The binding site on this target, a 4'-phosphopantetheinyl transferase superfamily protein from Kiritimatiellota, posed a problem of mixed chemistry. Acidic and basic side chains lay alongside aromatic and aliphatic ones, so a binder had to cover nonpolar surface while accommodating charges of both signs.

Target sequence: MKKANSITLWSLRIPEHRDQVPACRDILTSSEHERAARFINAADQERYILCRGMLRRTLSEMLSRDPAAIVFNRNALGKPYLPNRELEFNVSHSRDRLLIAIAADRAVGVDIEFRRDGVPMTAIAKRWFAPAEKEFFQGLEDPQTGFFDIWALKEAYVKARGEGIFRELRSFCVPLPYRSGIPAADTDANWGFQSLEIDPHYSAALVWKKRSFDEDPPEVHIQ

The starting design was a 64-residue minibinder with three helices: MEDPEEVARKIFKALAQSDDAYIKERFLEMAEFLLRELEPEISPETLREAKGAIEKVREFRRRQ

All structures and binding outcomes described here were computed, and none was measured. Each candidate was made from the baseline, meaning the best design up to that point, and compared with it. Edits always refer to the binder.

## Candidate 1: Glu37Gln

Glu37, in the binder's second helix, formed a salt bridge with target Arg127. Replacing it with glutamine was predicted to weaken binding greatly, and the edit was dropped. No reliable binding pose emerged. Because glutamine has nearly the shape of glutamate but no charge, the missing negative charge was the likely cause.

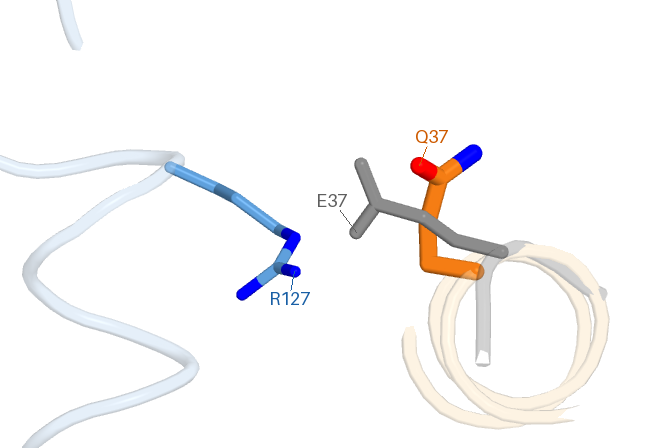
Glu37Gln near target Arg127, with the variant overlaid on the earlier pose and the old side chain in gray, the new one in orange and target residues in blue. The close-ups each come from a single predicted structure, whose polar contacts are dashed; the text goes by what most predictions agree on, which may be fewer bonds.

## Candidate 2: Tyr22Gly

Tyr22, in the loop between the first two helices, rested against target Asp44 and Arg47. Glycine here was predicted to strengthen binding, and this design became the baseline. Gly22 only grazed target Arg95 and Arg116, while binder Phe27 gained contact with target Ile124. Removing the ring and freeing the backbone may have let the binder settle more comfortably.

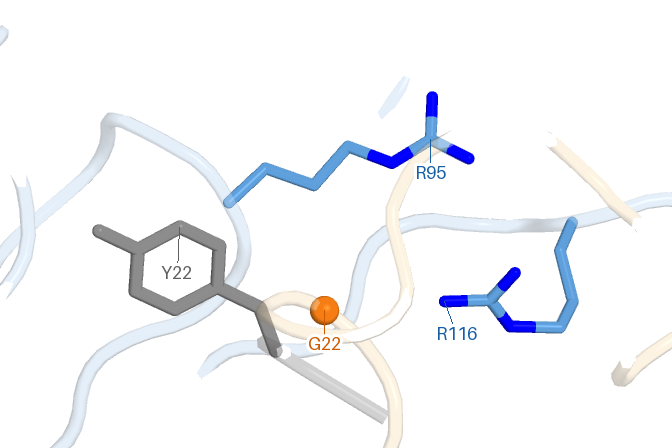
Tyr22Gly near target Arg95 and Arg116, with the old binder overlaid on the new pose.

## Candidate 3: Asp19Glu and Lys24Leu

Both edits fell in that same loop. Asp19 merely brushed target Arg116, whereas Lys24 formed salt bridges with target Asp111 and Glu113 and hydrogen bonds with Ser92 and the backbone of Ile112. Together the edits were predicted to weaken binding severely, and neither was kept. The binder could not be placed with confidence. Loss of the lysine's polar network was the natural suspect, though this pair could not separate the two effects.

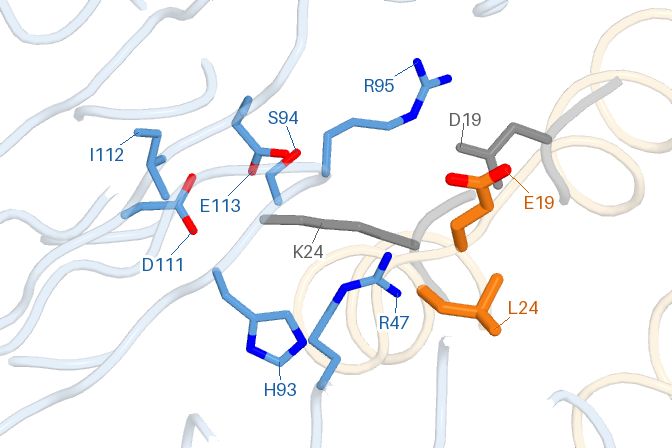
Lys24Leu and Asp19Glu, with target residues including Arg95, Asp111 and Glu113.

## Candidate 4: Arg26Leu

In the second helix, Arg26 made a salt bridge with target Glu155 and lay against target Leu169. The change to leucine was predicted to weaken binding sharply and was discarded. Leu26 packed against target Trp151, Glu155 and Phe166, but the salt bridge was gone, and binder Val7 lost contact with target Pro120. Nonpolar packing apparently could not compensate for leaving the glutamate without its partner.

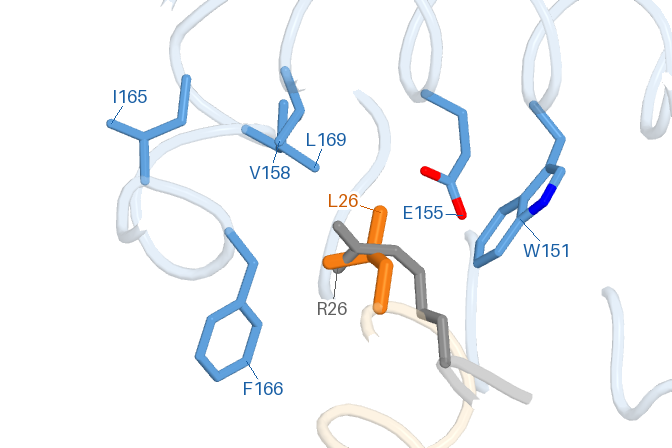
Arg26Leu among target residues including Trp151, Glu155, Phe166 and Leu169.

## Candidate 5: Ala14Lys and Glu37Gly

Ala14, in the first helix, lightly touched the target loop at Arg116, Asp117 and Gly118, while Glu37 paired with target Arg127. This combination was predicted to weaken binding drastically, so the baseline stood. The model found no dependable pose. Removing the charge at position 37 had already been costly and could explain the result, leaving the effect of Lys14 unknown.

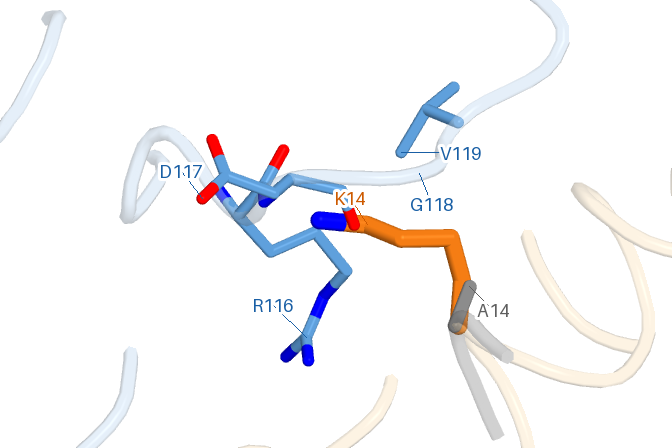
Ala14Lys beside target Arg116 through Val119, with the variant overlaid on the earlier pose.

## Candidate 6: Ala14Val

This edit added two methyl groups to Ala14, which had only skimmed target Arg116 through Gly118. It was predicted to strengthen binding and joined Tyr22Gly in the baseline. Val14 packed against target Arg116 and Val119, probably filling space that alanine had left open. Elsewhere, binder Gln64 gained a hydrogen bond to the backbone of target Ile40, while binder Phe27 lost contact with target Ile124.

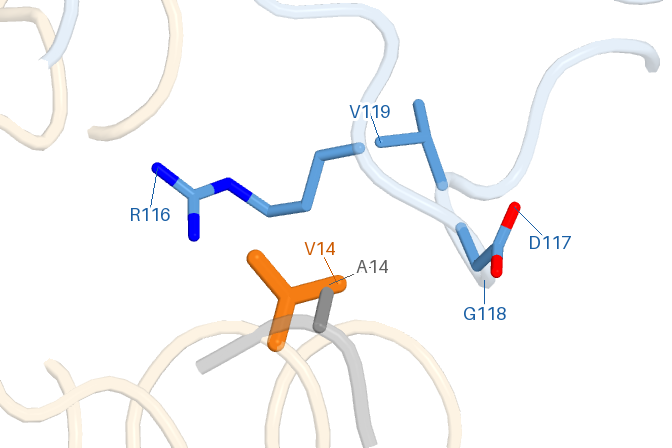
Ala14Val beside target Arg116, Asp117, Gly118 and Val119.

## Candidate 7: Lys24Leu

Here leucine alone replaced Lys24, the partner of target Ser92, Asp111, Ile112 and Glu113. The substitution was predicted to weaken binding greatly and was rejected. Leu24 held no lasting contact, and binder Val7, Val14 and Phe60 each lost a packing interaction. The lysine's charged amino group seemed to anchor the wider interface, and its loss could account for candidate 3 without any contribution from Asp19Glu.

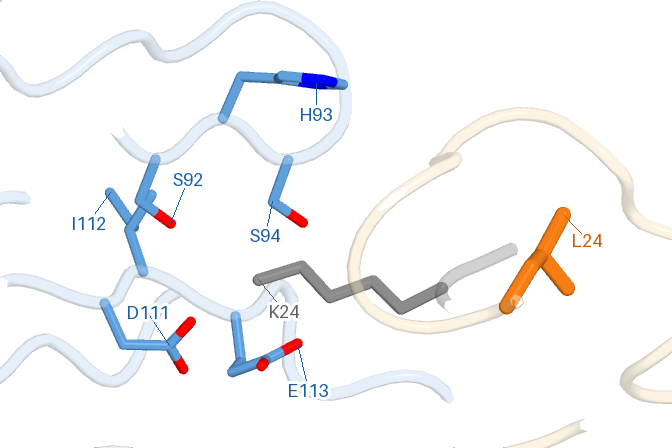
Lys24Leu near target residues including Ser92, Asp111, Ile112 and Glu113.

## Candidate 8: Gln64Trp

The C-terminal Gln64 lay against target Phe39 and Ile40, hydrogen bonding to the backbone of Ile40 and, through its own backbone, to target Arg35. Tryptophan in its place was predicted to weaken binding, so glutamine stayed. Trp64 made only a glancing contact with target Arg38. The bulky ring probably could not fit where the slimmer amide had made its hydrogen bond.

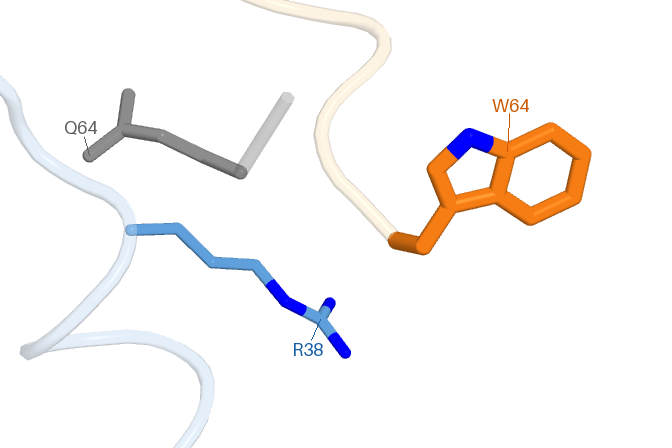
Gln64Trp near target Arg38, with the old binder overlaid on the new pose.

## Candidate 9: Arg26Val

In the current baseline, Arg26 packed against target Trp151, Phe166 and Leu169 while pairing with Glu155. Shortening it to valine was predicted to weaken binding, and the edit was set aside. Val26 still reached target Trp151 and Glu155, but binder Arg63 lost contact with target Ile40. Like leucine, valine offered the glutamate no countercharge, which likely explained the setback.

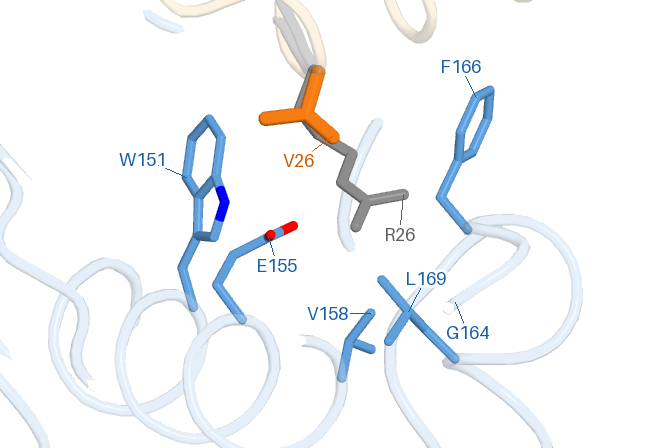
Arg26Val among target residues including Trp151, Glu155, Phe166 and Leu169.

## Candidate 10: Arg26Gln and Leu38Ala

These second-helix edits replaced Arg26, the partner of target Glu155, and Leu38, which scarcely reached target Arg127. The pair was predicted to weaken binding, and the baseline was retained. Gln26 packed against target Glu155 alone, with no salt bridge, and Ala38 had no persistent contact. This fitted a need for positive charge at position 26, although Leu38Ala may have shared the blame.

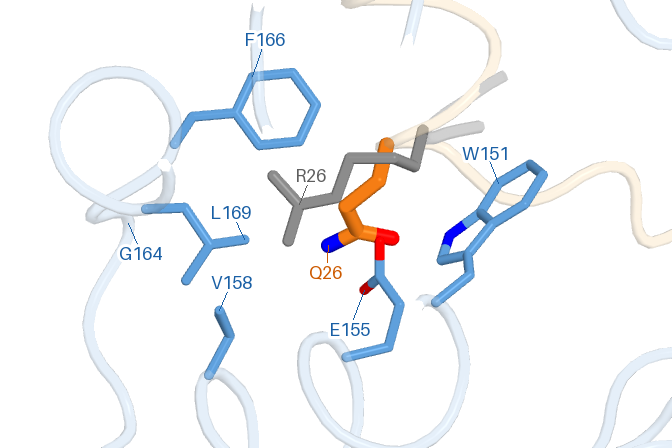
Arg26Gln near target residues including Trp151, Glu155 and Phe166.

## Candidate 11: Leu34Gln

Leu34, also in the second helix, nestled against target Ala123, Arg127 and Trp128. Glutamine here was predicted to weaken binding substantially and was not adopted. Gln34 only grazed target Ala123 and Arg127. Binder Phe27 picked up target Trp151, but the Glu37 salt bridge disappeared, as did contacts from binder Phe60 and Gln64 to target Ile40. A polar amide seemed ill suited to this largely nonpolar patch, where leucine may also have held the neighboring ion pair in position.

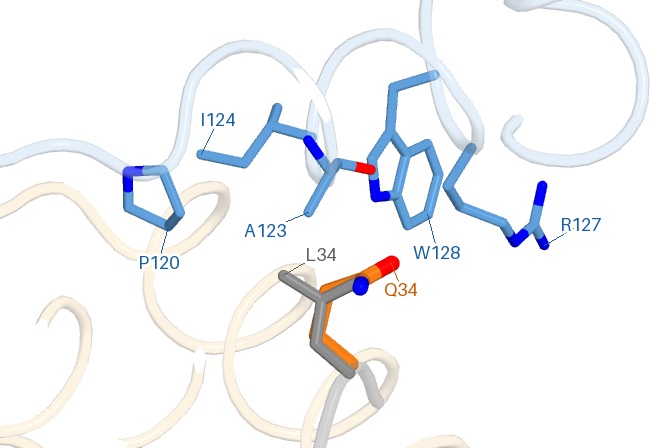
Leu34Gln among target residues including Ala123, Ile124, Arg127 and Trp128.

## Candidate 12: Asp20Gln and Phe33Glu

The loop residue Asp20 had no stable contact with the target, while Phe33, in the second helix, lay against target Arg127 and Trp128. The two edits were predicted to strengthen binding, and both entered the baseline. Glu33 kept the packing on target Trp128 and formed a salt bridge with Arg127, and binder Arg26 gained one with target Glu163. Gln20 remained unengaged. The added ion pairs offered a plausible explanation, but neither edit was tested alone, and removing the charge at position 20 could also have helped.

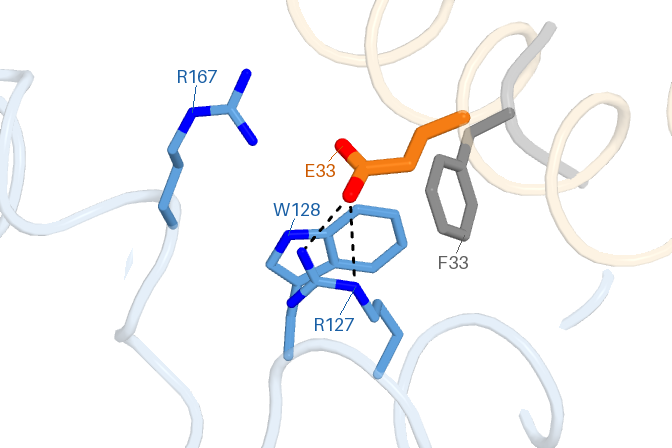
Phe33Glu beside target Arg127, Trp128 and Arg167.

## Candidate 13: Met1Asn

The N-terminal Met1 leaned on target Lys126. With asparagine there, binding was predicted to stay about the same, and methionine was kept. Asn1 made only faint contacts with target Thr122, Lys126 and Lys134. The methionine's packing probably contributed little, as is common at a flexible chain end.

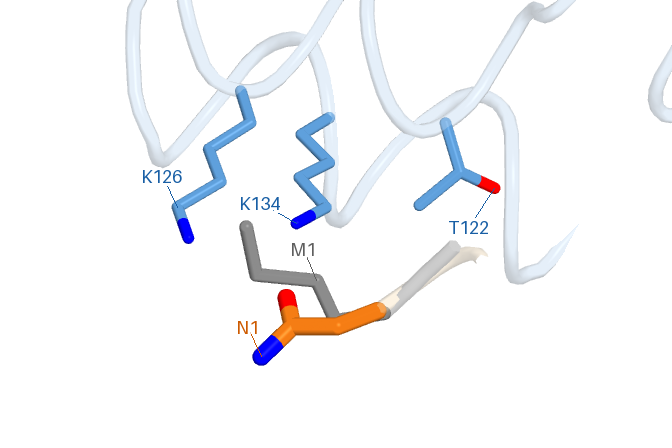
Met1Asn near target Thr122, Lys126 and Lys134.

## Candidate 14: Ile23Asp

Ile23, the loop residue just before Lys24, made marginal contact with target Arg116. Aspartate at this position was predicted to weaken binding severely and was abandoned. The binder shifted, leaving Asp23 just within reach of target Lys159. Binder Lys10 and Ala21 gained contacts, but Lys24 lost its hydrogen bond to target Ser92, and binder Glu2 lost contacts with target Pro120 and Ala123. Isoleucine's own contacts did not explain so large an effect. It may have shaped the loop, or the new charge may have been unwelcome near the target's acidic residues.

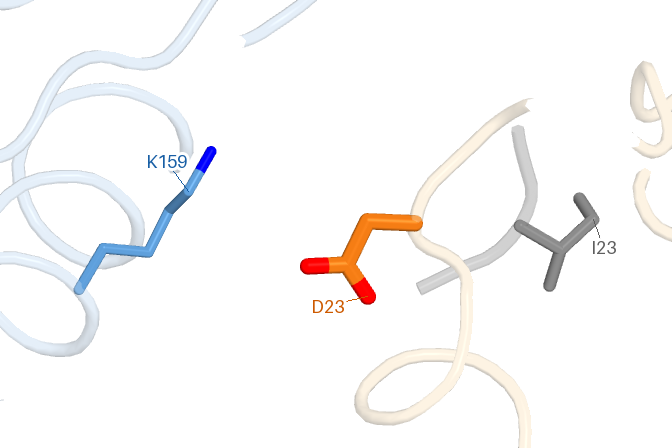
Ile23Asp near target Lys159, with the old binder overlaid on the new pose.

## Candidate 15: Met30Ile

Met30, in the second helix, sat among target Ile124, Trp128, Trp151 and Phe166. Isoleucine was predicted to leave binding essentially unchanged, so the baseline kept methionine. Ile30 touched the same residues, and binder Asp19 gained a salt bridge with target Arg95 without evident benefit. This hydrophobic pocket appeared to accept either nonpolar shape.

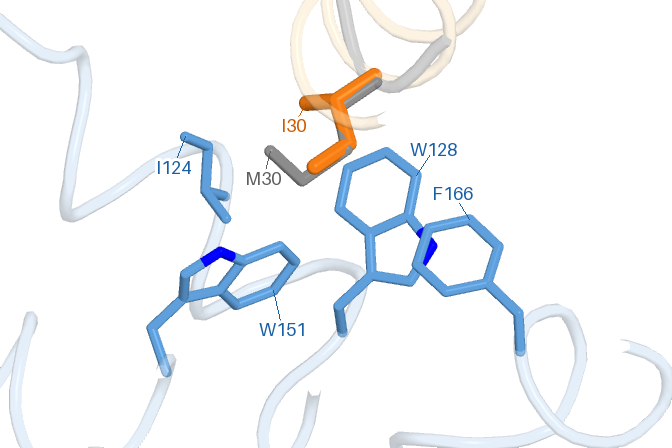
Met30Ile among target Ile124, Trp128, Trp151 and Phe166.

## Candidate 16: Glu2Trp

Near the binder's N-terminus, Glu2 packed against target Pro120 and Thr122 and hydrogen bonded to the backbone of Thr122 and Ala123. A tryptophan here was predicted to weaken binding and was not carried forward. Trp2 lay against target Thr122, Ala123 and Lys126 without those hydrogen bonds. Binder Val14 gained contact with target Gly118, and binder Asp19 paired with target Arg95 and Arg116, yet these gains did not suffice. Glutamate had probably capped the start of a target helix, accepting hydrogen bonds in a way tryptophan could not.

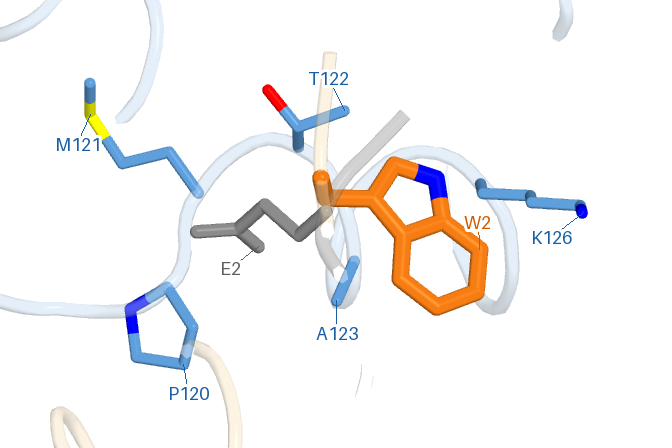
Glu2Trp beside target residues including Pro120, Thr122, Ala123 and Lys126.

## What the predictions favored

The best design overall was candidate 12, which carried Ala14Val, Asp20Gln, Tyr22Gly and Phe33Glu. It had a confidently modelled interface and was predicted to bind far more strongly than the starting design.

Final sequence: MEDPEEVARKIFKVLAQSDQAGIKERFLEMAEELLRELEPEISPETLREAKGAIEKVREFRRRQ

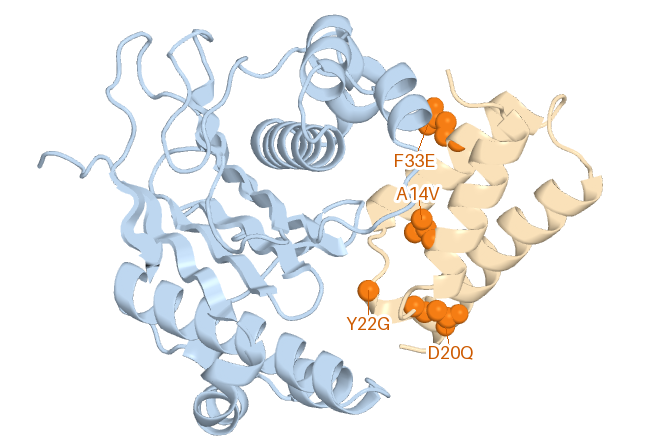
The whole final complex, with the target in pale blue, the binder in pale orange and the side chains that differ from the start as orange spheres.

Above all, the predictions favored matched charges: binder Lys24 against target Asp111 and Glu113, binder Arg26 against target Glu155 and Glu163, and binder Glu37 against target Arg127. A second glutamate facing Arg127, at position 33, was favored in combination with Gln20.

Nonpolar side chains suited the surface between these ion pairs, with leucine at binder position 34 against target Ala123 and Trp128, methionine or isoleucine at 30 in the aromatic pocket, and valine at 14 against target Val119. Glycine was preferred to tyrosine at 22. At the binder's ends, the predictions favored Glu2 and Gln64, both hydrogen bonded to the target backbone, while position 1 tolerated a change.

The changes to avoid, according to these predictions, were neutralizing binder positions 24, 26 or 37, putting a polar amide at 34 or an acid at 23, and trading the hydrogen bonds at 2 or 64 for a bulky aromatic ring.